Heavy- and light-chain mutations in an antibody against a ferredoxin oxidoreductase subunit

The target is the delta subunit of a bacterial 2-oxoglutarate ferredoxin oxidoreductase, possibly one domain of it.

Target sequence: MAKVSILEKYCKSCGLCIDVCPKKLLEIGDKSNQKGYFTVICKDQDKCTGCALCGMVCPDVAIEVYK

Starting antibody, heavy then light variable domain, each numbered sequentially from 1: VH: QVQLVQSGAEVKKPGSSVKVSCKASGGTFSGLVISWVRQAPGQGLEWMGRIIPFFGIANYAQKFQGRVTITADESTSTAYMELSSLRSEDTAVYYCASDDDRFHGRYYDLAIWGQGTMVTVSS VL: DIQMTQSPSSLSASVGDRVTITCRASQGIKNYLAWYQQKPGKAPKLLIYDASNLQTGVPSRFSGSGSGTDFTFTISSLQPEDIATYYCQQSYKRPLTFGGGTKVEIK

Co-folded model of the target and the binder:
């Protein structure tokens, strides 16, 4: 079972991970981190395949993917 | 300092295709996200899609899905937009544009623009 | 798609006037809004990002405010070189969408 974890304090809301997700599981969430960025969330962890494209594209290394 | 230089103007017949190039220079191509935006004469701006060149992953506006293909060639630092099944209403200036790439993680786009490519579709 | 409604479509003002342009989103976009200036025959130029942040090299007479659905762009003291069309653009959801533009002229 795959899982995607967003390290909220590092996320700067660039949206690249949203673009690359083949299952379109990522979106901008409603909560901001302490630096004022609305952090990304995964809307359905059960559909994650663990491909890690989101983690590879993140310029802030804010995403971890577990299989 | 990245600069985007586009290919020259084109005149096309309806039903044909056009492929516009966008060459990046003066910076790192692999860190860019390239968008394509068009503007019909006297009209506003319309986003067509974008590509993350390093991964070769593109996303398109639904309006253009099936007619537009956006690609990138890392070895030449060039992005391409191909629009097929051209109609007269596709007559527009086509721009490539990029975000400021310094690993900012910001959700602002289009800080850097190419000069535009006029595509005219007429019989 | 998120529609961006920009008003007015055009305006005419004197040098030194305060100019205000509004932009309304059809759904909430948080602060994911940019403002662009476009002069005839030129590509657009980014002025404001994240609703209120001034892009590097942009004069301080330009400003932006708002969040959610209602946004405002202001030129505090209009200059002759500010004759242009101004566009808002949301970057909250794909497709990225622009307002219809506001043409600003000098009386």
């Amino acid at each position: 079972m795959a899982k995607v974890s967003i390290l909220e304090k590092y996320c700067k809301s660039c949206g690249l991970c949203i673009d690359v997700c083949p299952k379109k599981l990522l979106e901008i969430g409603d909560k901001s981190n302490q630096k004022g960025y609305f952090t990304v969330i995964c809307k359905d962890q059960d559909k994650c395949t663990g491909c890690a494209l989101c983690g590879m594209v993140c310029p802030d290394v804010a995403i971890e993917v577990y299989k | 300092q990245v600069q985007l230089v586009q290919s020259g103007a084109e005149v096309k017949k309806p039903g044909s295709s056009v492929k516009v190039s966008c060459k990046a220079s003066g910076g790192t191509f692999s860190g860019l996200v390239i968008s394509w935006v068009r503007q019909a004469p006297g009209q506003g701006l319309e986003w067509m899609g974008r590509i993350i060149p390093f991964f070769g992953i593109a996303n398109y506006a639904q309006k253009f899905q099936g007619r537009v293909t956006i690609t990138a060639d890392e070895s030449t630092s060039t992005a391409y937009m191909e629009l097929s099944s051209l109609r007269s209403e596709d007559t527009a200036v086509y721009y490539c544009a990029s975000d400021d790439d310094r690993f900012h993680g910001r959700y602002y786009d289009l800080a850097i623009w190419g000069q535009g490519t006029m595509v005219t579709v007429s019989s | 798609d998120i529609q961006m409604t920009q008003s007015p479509s055009s305006l005419s003002a004197s040098v030194g006037d305060r100019v205000t342009i509004t932009c309304r989103a059809s759904q909430g976009i948080k602060n994911y809004l940019a403002w662009y200036q476009q002069k005839p025959g030129k590509a657009p130029k980014l002025l404001i990002y994240d609703a209120s942040n001034l892009q590097t090299g942009v004069p301080s007479r330009f400003s932006g405010s708002g969040s959610g659905t209602d946004f405002t762009f202001t030129i505090s003291s209009l200059q002759p070189e500010d004759i242009a069309t101004y566009y808002c653009q949301q970057s909250y959801k794909r497709p990225l969408t622009f307002g219809g533009g506001t043409k600003v002229e000098i009386k």

Every structure and every outcome described here is computed, not measured, so experiments could show different binding.

Step 1 combines heavy Phe55Trp + heavy Phe103Tyr + light Arg94Lys, and the variant ranks lower than the template, here the starting antibody, which stays in place. In the template, heavy Phe55 (CDR-H2) rests against target Met56 and Val57, heavy Phe103 (CDR-H3) covers target Pro59, and light Arg94 (CDR-L3) forms a salt bridge with target Asp19. The variant's placement on the target is too uncertain to read new contacts, so the loss cannot be assigned to any one mutation.

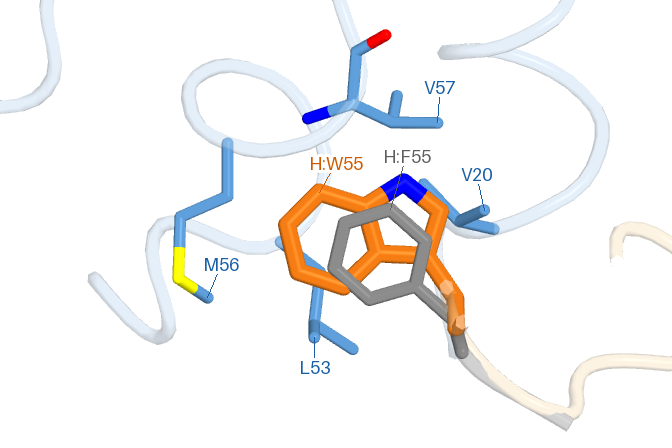
Heavy Phe55Trp laid onto the earlier design's pose, near target Val20, Leu53, Met56 and Val57; the old side chain is gray, the new one orange and the target blue. Dashes in these pictures mark polar contacts in a single prediction; only those that persist from model to model count as bonds in the text.

Step 2 makes one mutation, heavy Gly31Arg, and it scores level with the template, which is kept. Residue 31 lies in CDR-H1. Neither the glycine nor the arginine has a lasting contact with the target, which probably explains why a new positive charge here changes so little.

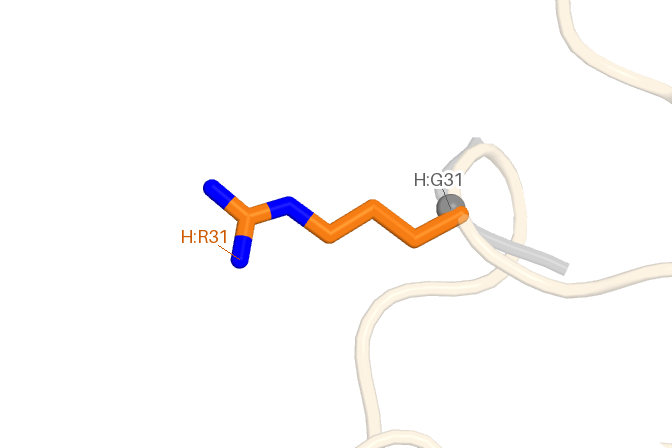
Heavy Gly31Arg, with no target residue close enough to be drawn.

Step 3 pairs heavy Ile52Thr + heavy His104Ser. The calculation disfavors the pair, and the template is unchanged. Heavy Ile52 (CDR-H2) sits against target Leu16 and Val57, while heavy His104 (CDR-H3) has no steady partner. Threonine is more polar than isoleucine and probably suits that greasy surface less well, but the variant's pose is unreliable and the two mutations are not separated.

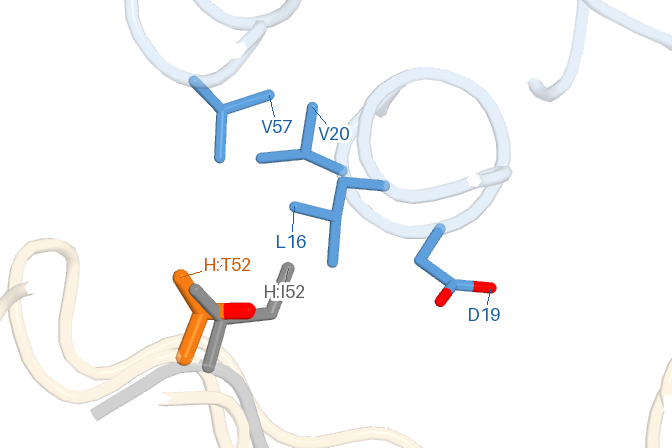
Heavy Ile52Thr near target Leu16, Asp19, Val20 and Val57.

Step 4 brings heavy Phe103His + heavy Arg106Gln, both in CDR-H3, and it ranks below the template, which carries on. Phe103 covers target Pro59, and Arg106 makes only slight contact with target Ser13 and Tyr37. Histidine is more polar than phenylalanine, and glutamine lacks arginine's charge; either change might matter, but again no dependable pose shows which.

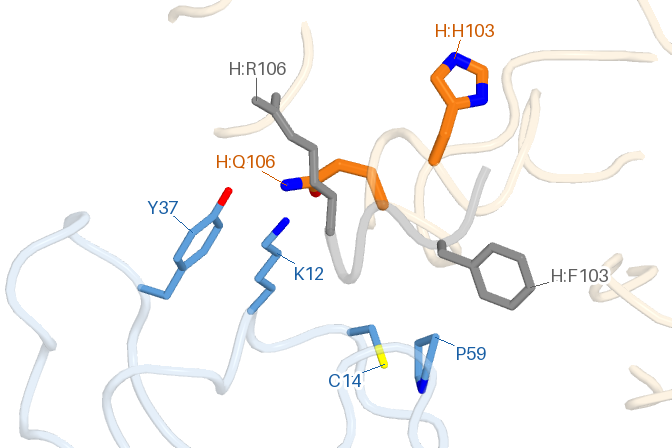
Heavy Phe103His and Arg106Gln near target Lys12, Cys14, Tyr37 and Pro59.

Step 5 tries heavy Phe55Val + heavy Ile57Leu in CDR-H2, with a result about equal to the template's, so neither is carried forward. Val55 keeps the contact with target Val57 but gives up Met56, and Leu57 stays against target Val20 just as Ile57 did. All four side chains are hydrophobic, which may be why the exchange is tolerated.

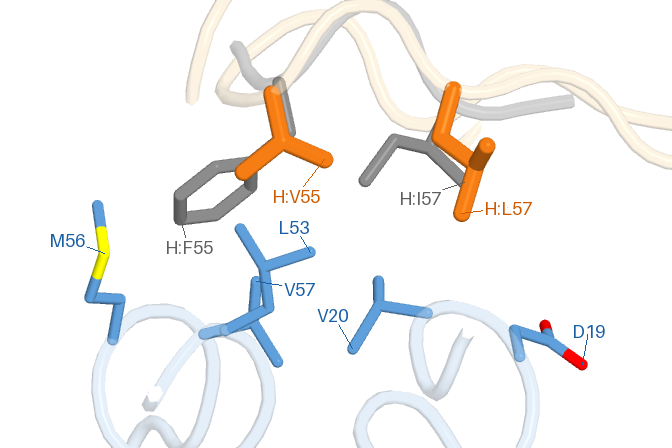
Heavy Phe55Val and Ile57Leu near target Asp19, Val20, Leu53, Met56 and Val57.

Step 6 joins heavy Gly31Arg + heavy Phe55Val. The pair ranks higher than the template and replaces it. Arg31 still touches nothing. Val55 now contacts target Leu53 and Val57, neighboring heavy Phe54 takes up Met56, and the side chain of heavy Arg106 hydrogen-bonds to the backbone of target Ser13. The smaller valine may leave Phe54 room to reach Met56, though the gain belongs to the pair.

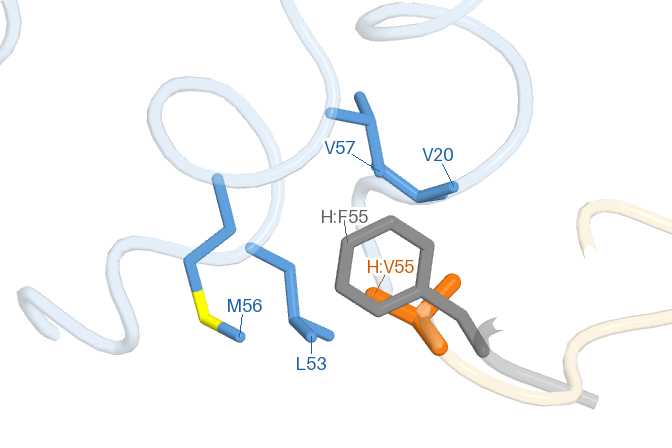
Heavy Phe55Val near target Val20, Leu53, Met56 and Val57.

Step 7 makes heavy Tyr108Leu + light Tyr32Phe, and the calculation favors the result over the template, so both mutations are kept. Heavy Tyr108 (CDR-H3) had contacted target Cys14 and Gly15 and hydrogen-bonded to Asp19 and the Gly15 backbone; Leu108 only grazes Cys14. Light Phe32 (CDR-L1) loses tyrosine's hydrogen bonds to Ser13 and the Phe38 backbone, yet still lies against Ser13, Ile28 and Phe38. Heavy Asn59 gains contact with Asp19, while heavy Arg106 loses its bond to Ser13. On balance, these contacts do not explain the improvement.

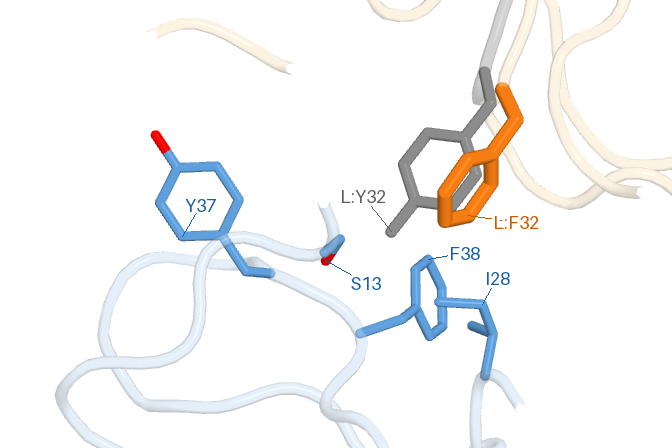
Light Tyr32Phe near target Ser13, Ile28, Tyr37 and Phe38.

Step 8 tests heavy Tyr107Phe in CDR-H3, and the score is about the same as the template's, which is retained. Tyr107 touches target Cys14, Leu16 and Pro59; Phe107 keeps the last two, and heavy Arg102 adds a contact with Pro59. Since the two side chains differ only by a hydroxyl, that group seems to count for little here.

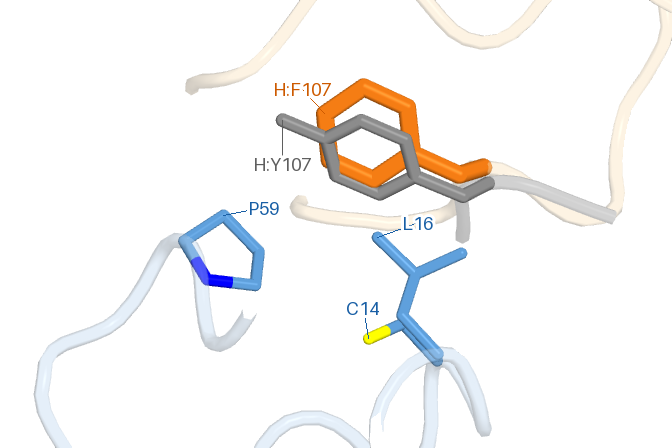
Heavy Tyr107Phe near target Cys14, Leu16 and Pro59.

Step 9 groups heavy Arg106Ser + heavy Leu108Ile + light Arg94Lys, and it falls far below the template, which does not change. Heavy Arg106 lightly touches target Lys12, Ser13, Cys14 and Tyr37, Leu108 grazes Cys14, and light Arg94 pairs with Asp19 while lying near the like-charged target Lys24. Serine removes a long, charged side chain, a possible cause, but the variant has no trustworthy pose and the three mutations cannot be told apart.

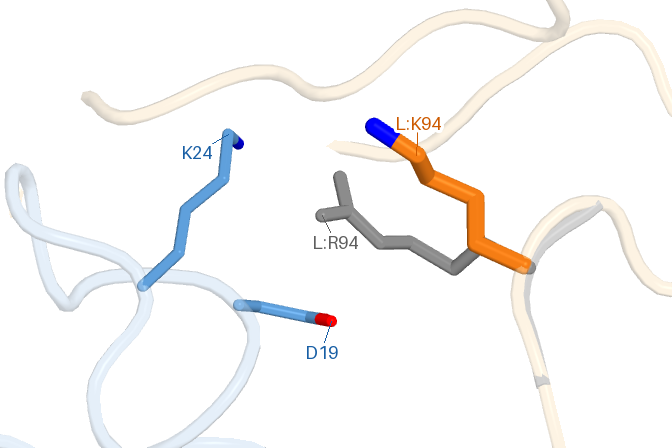
Light Arg94Lys laid onto the earlier design's pose, near target Asp19 and Lys24.

Step 10 introduces heavy Arg50Lys + heavy Asp101Ile + heavy Tyr107Ala. The trio scores above the template and becomes the new one. Lys50 (CDR-H2) keeps the salt bridge to target Asp19 and also lies against it. Ile101 (CDR-H3), like Asp101, has no steady contact. Ala107 retains only a faint touch on Cys14, having lost Leu16 and Pro59. The closer Lys50–Asp19 pairing may help, but the trio is not resolved.

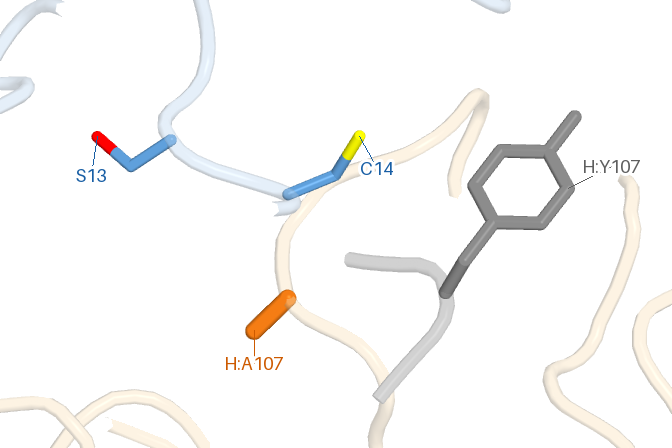
Heavy Tyr107Ala, with the old binder laid onto the new pose, near target Ser13 and Cys14.

Step 11 places heavy Arg106Lys + light Tyr92His, and the outcome is on a par with the template, which stays. Lys106 contacts target Ser13 as Arg106 did. Light His92 (CDR-L3) has a weaker hold on target Ile28 than Tyr92. Keeping the positive charge at heavy 106 may help explain the small effect.

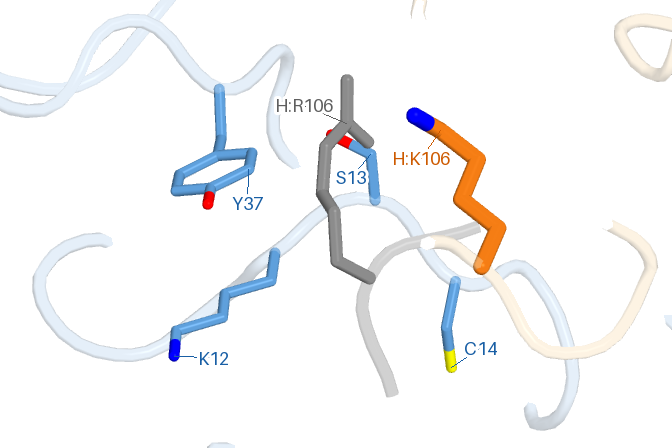
Heavy Arg106Lys near target Lys12, Ser13, Cys14 and Tyr37.

Step 12 combines heavy Gly105Ser + light Phe32Trp, which ranks far lower than the template, so neither is adopted. Gly105 (CDR-H3) lightly touches target Lys12 and Cys14; Ser105 shifts to Lys12 and Tyr37. Light Trp32 keeps Ser13 and Ile28 but loses Phe38, and light Lys30 and Tyr92 both lose Ile28. Tryptophan's bulk may disturb this light-chain patch, though Gly105Ser could share the blame.

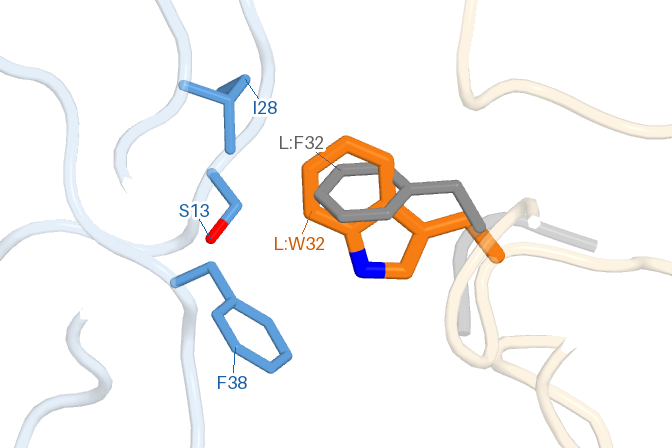
Light Phe32Trp near target Ser13, Ile28 and Phe38.

Step 13 makes a single mutation, heavy Ala107Tyr, and it ranks above the template and takes its place. Tyr107 regains target Cys14 and Leu16, where alanine had only a slight touch on Cys14. Heavy Arg106 again hydrogen-bonds to the Ser13 backbone, while heavy Ile52 loses Leu16. The larger aromatic surface probably accounts for the gain. It also suggests that Tyr107Ala was not what helped in step 10.

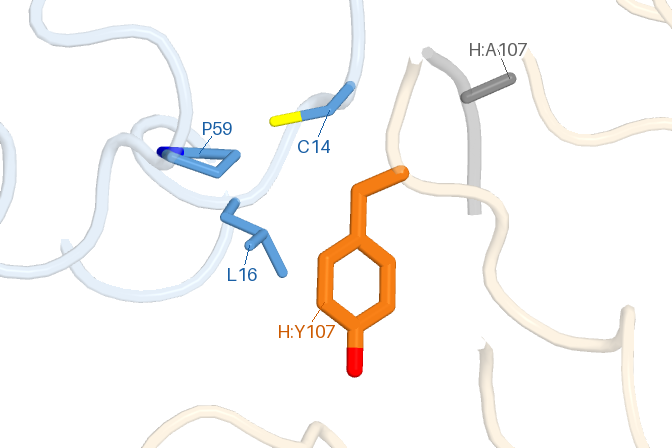
Heavy Ala107Tyr, with the old binder laid onto the new pose, near target Cys14, Leu16 and Pro59.

Step 14 tries heavy Ile101Met + heavy Arg106Ser, and the calculation disfavors it against the template, which holds. Met101 loses Ile101's faint contact with target Pro59 and Asp60. Arg106 had hydrogen-bonded to the backbones of Lys12 and Ser13 and lain against Lys12 and Tyr37; Ser106 merely brushes Cys14. Heavy Tyr107 gains Gly15 and a hydrogen bond to Asp19, evidently without making up the deficit. Serine is probably too short to replace arginine, though Ile101Met may contribute.

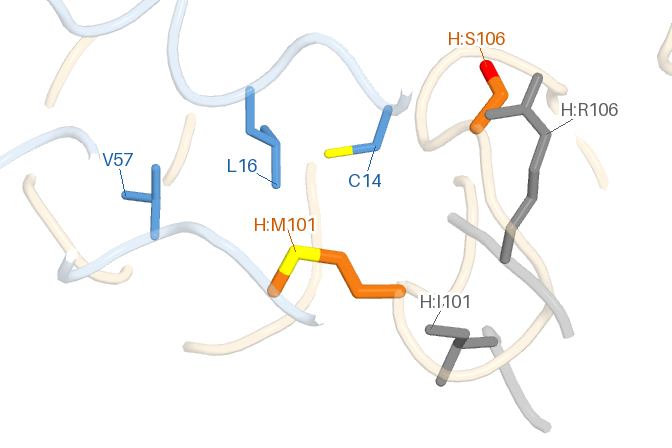
Heavy Arg106Ser and Ile101Met, with the old binder laid onto the new pose, near target Cys14, Leu16 and Val57.

Step 15 pairs heavy Ile52Thr + heavy Gly105Ala, and it scores far below the template, which remains. Thr52 keeps faint contacts with target Leu16, Val20 and Val57 but loses Asp19. At 105, the backbone hydrogen bond to Lys12 disappears, and heavy Arg106 lets go of Lys12 and Tyr37. Even alanine's small side chain may be unwelcome at 105, but Ile52Thr could also contribute.

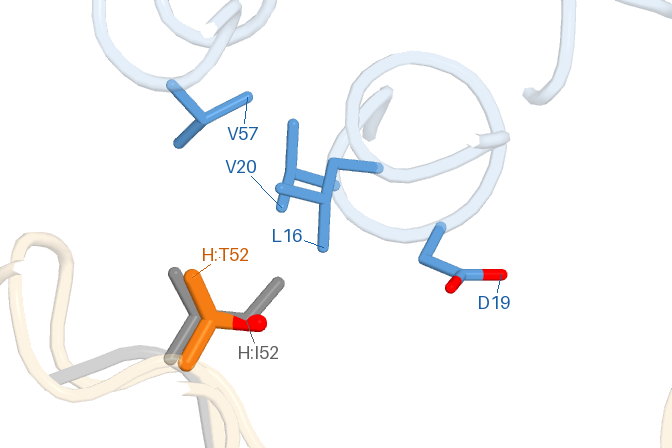
Heavy Ile52Thr near target Leu16, Asp19, Val20 and Val57.

Step 16 makes heavy Val33Ala + heavy Lys50Arg, and the result ranks lower than the template. Val33 (CDR-H1) rests against target Leu16, which the smaller Ala33 hardly reaches. Arg50 keeps the salt bridge to Asp19 but not lysine's additional contact. Heavy Arg106 also loses the Ser13 backbone and Tyr37. Less hydrophobic surface at 33 is a likely factor, but the mutations are not separated.

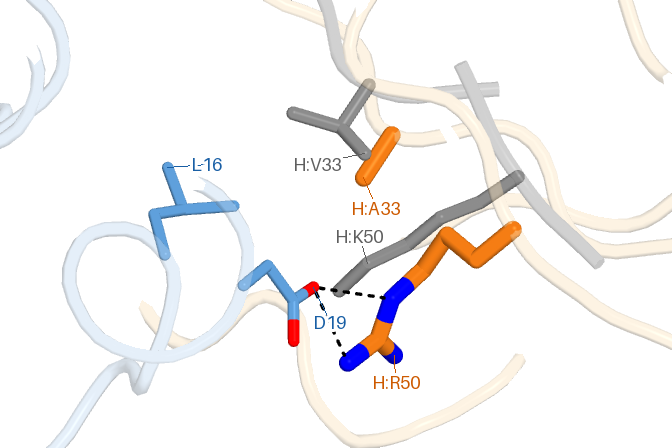
Heavy Lys50Arg and Val33Ala near target Leu16 and Asp19.

The best design overall is therefore the one from step 13, which ranks far above the starting antibody. It carries heavy Gly31Arg, Arg50Lys, Phe55Val, Asp101Ile and Tyr108Leu with light Tyr32Phe; heavy 107 is tyrosine, as at the start.

Final antibody, heavy then light variable domain: VH: QVQLVQSGAEVKKPGSSVKVSCKASGGTFSRLVISWVRQAPGQGLEWMGKIIPFVGIANYAQKFQGRVTITADESTSTAYMELSSLRSEDTAVYYCASDDIRFHGRYLDLAIWGQGTMVTVSS VL: DIQMTQSPSSLSASVGDRVTITCRASQGIKNFLAWYQQKPGKAPKLLIYDASNLQTGVPSRFSGSGSGTDFTFTISSLQPEDIATYYCQQSYKRPLTFGGGTKVEIK

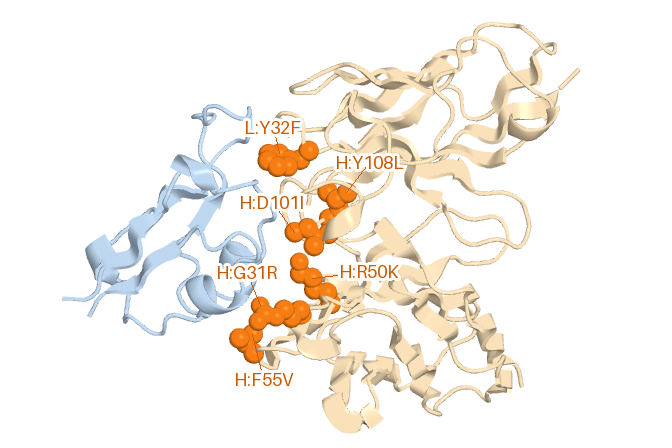
The whole final complex, with the target pale blue, the binder pale orange and the side chains that differ from the start shown as orange spheres.

The predictions favor a binder that combines a greasy heavy-chain surface with well-placed positive charge. Against target Leu16, Val20, Leu53, Met56 and Val57, they favor hydrophobic side chains at heavy 33, 52, 54, 55 and 57. Valine at 55 appears in the best design, while threonine at 52 appears only in losing combinations. Heavy 107 wants an aromatic: tyrosine and phenylalanine score alike, and tyrosine beats alanine when tested alone.

Target Asp19 calls for positive charge from heavy 50 and light 94. Lysine looks preferable at heavy 50 and arginine at light 94, though neither was tested alone. Heavy 106 seems to need a long, basic side chain near Lys12, Ser13 and Tyr37; its glutamine and serine variants all sit in losing combinations. Light Lys30 pairs with target Asp30 but was never varied.

Light 32 suits phenylalanine beside Ser13, Ile28 and Phe38, and tryptophan there is best avoided. Glycine is the safer choice at heavy 105, since serine and alanine both came with large predicted losses, each alongside another mutation.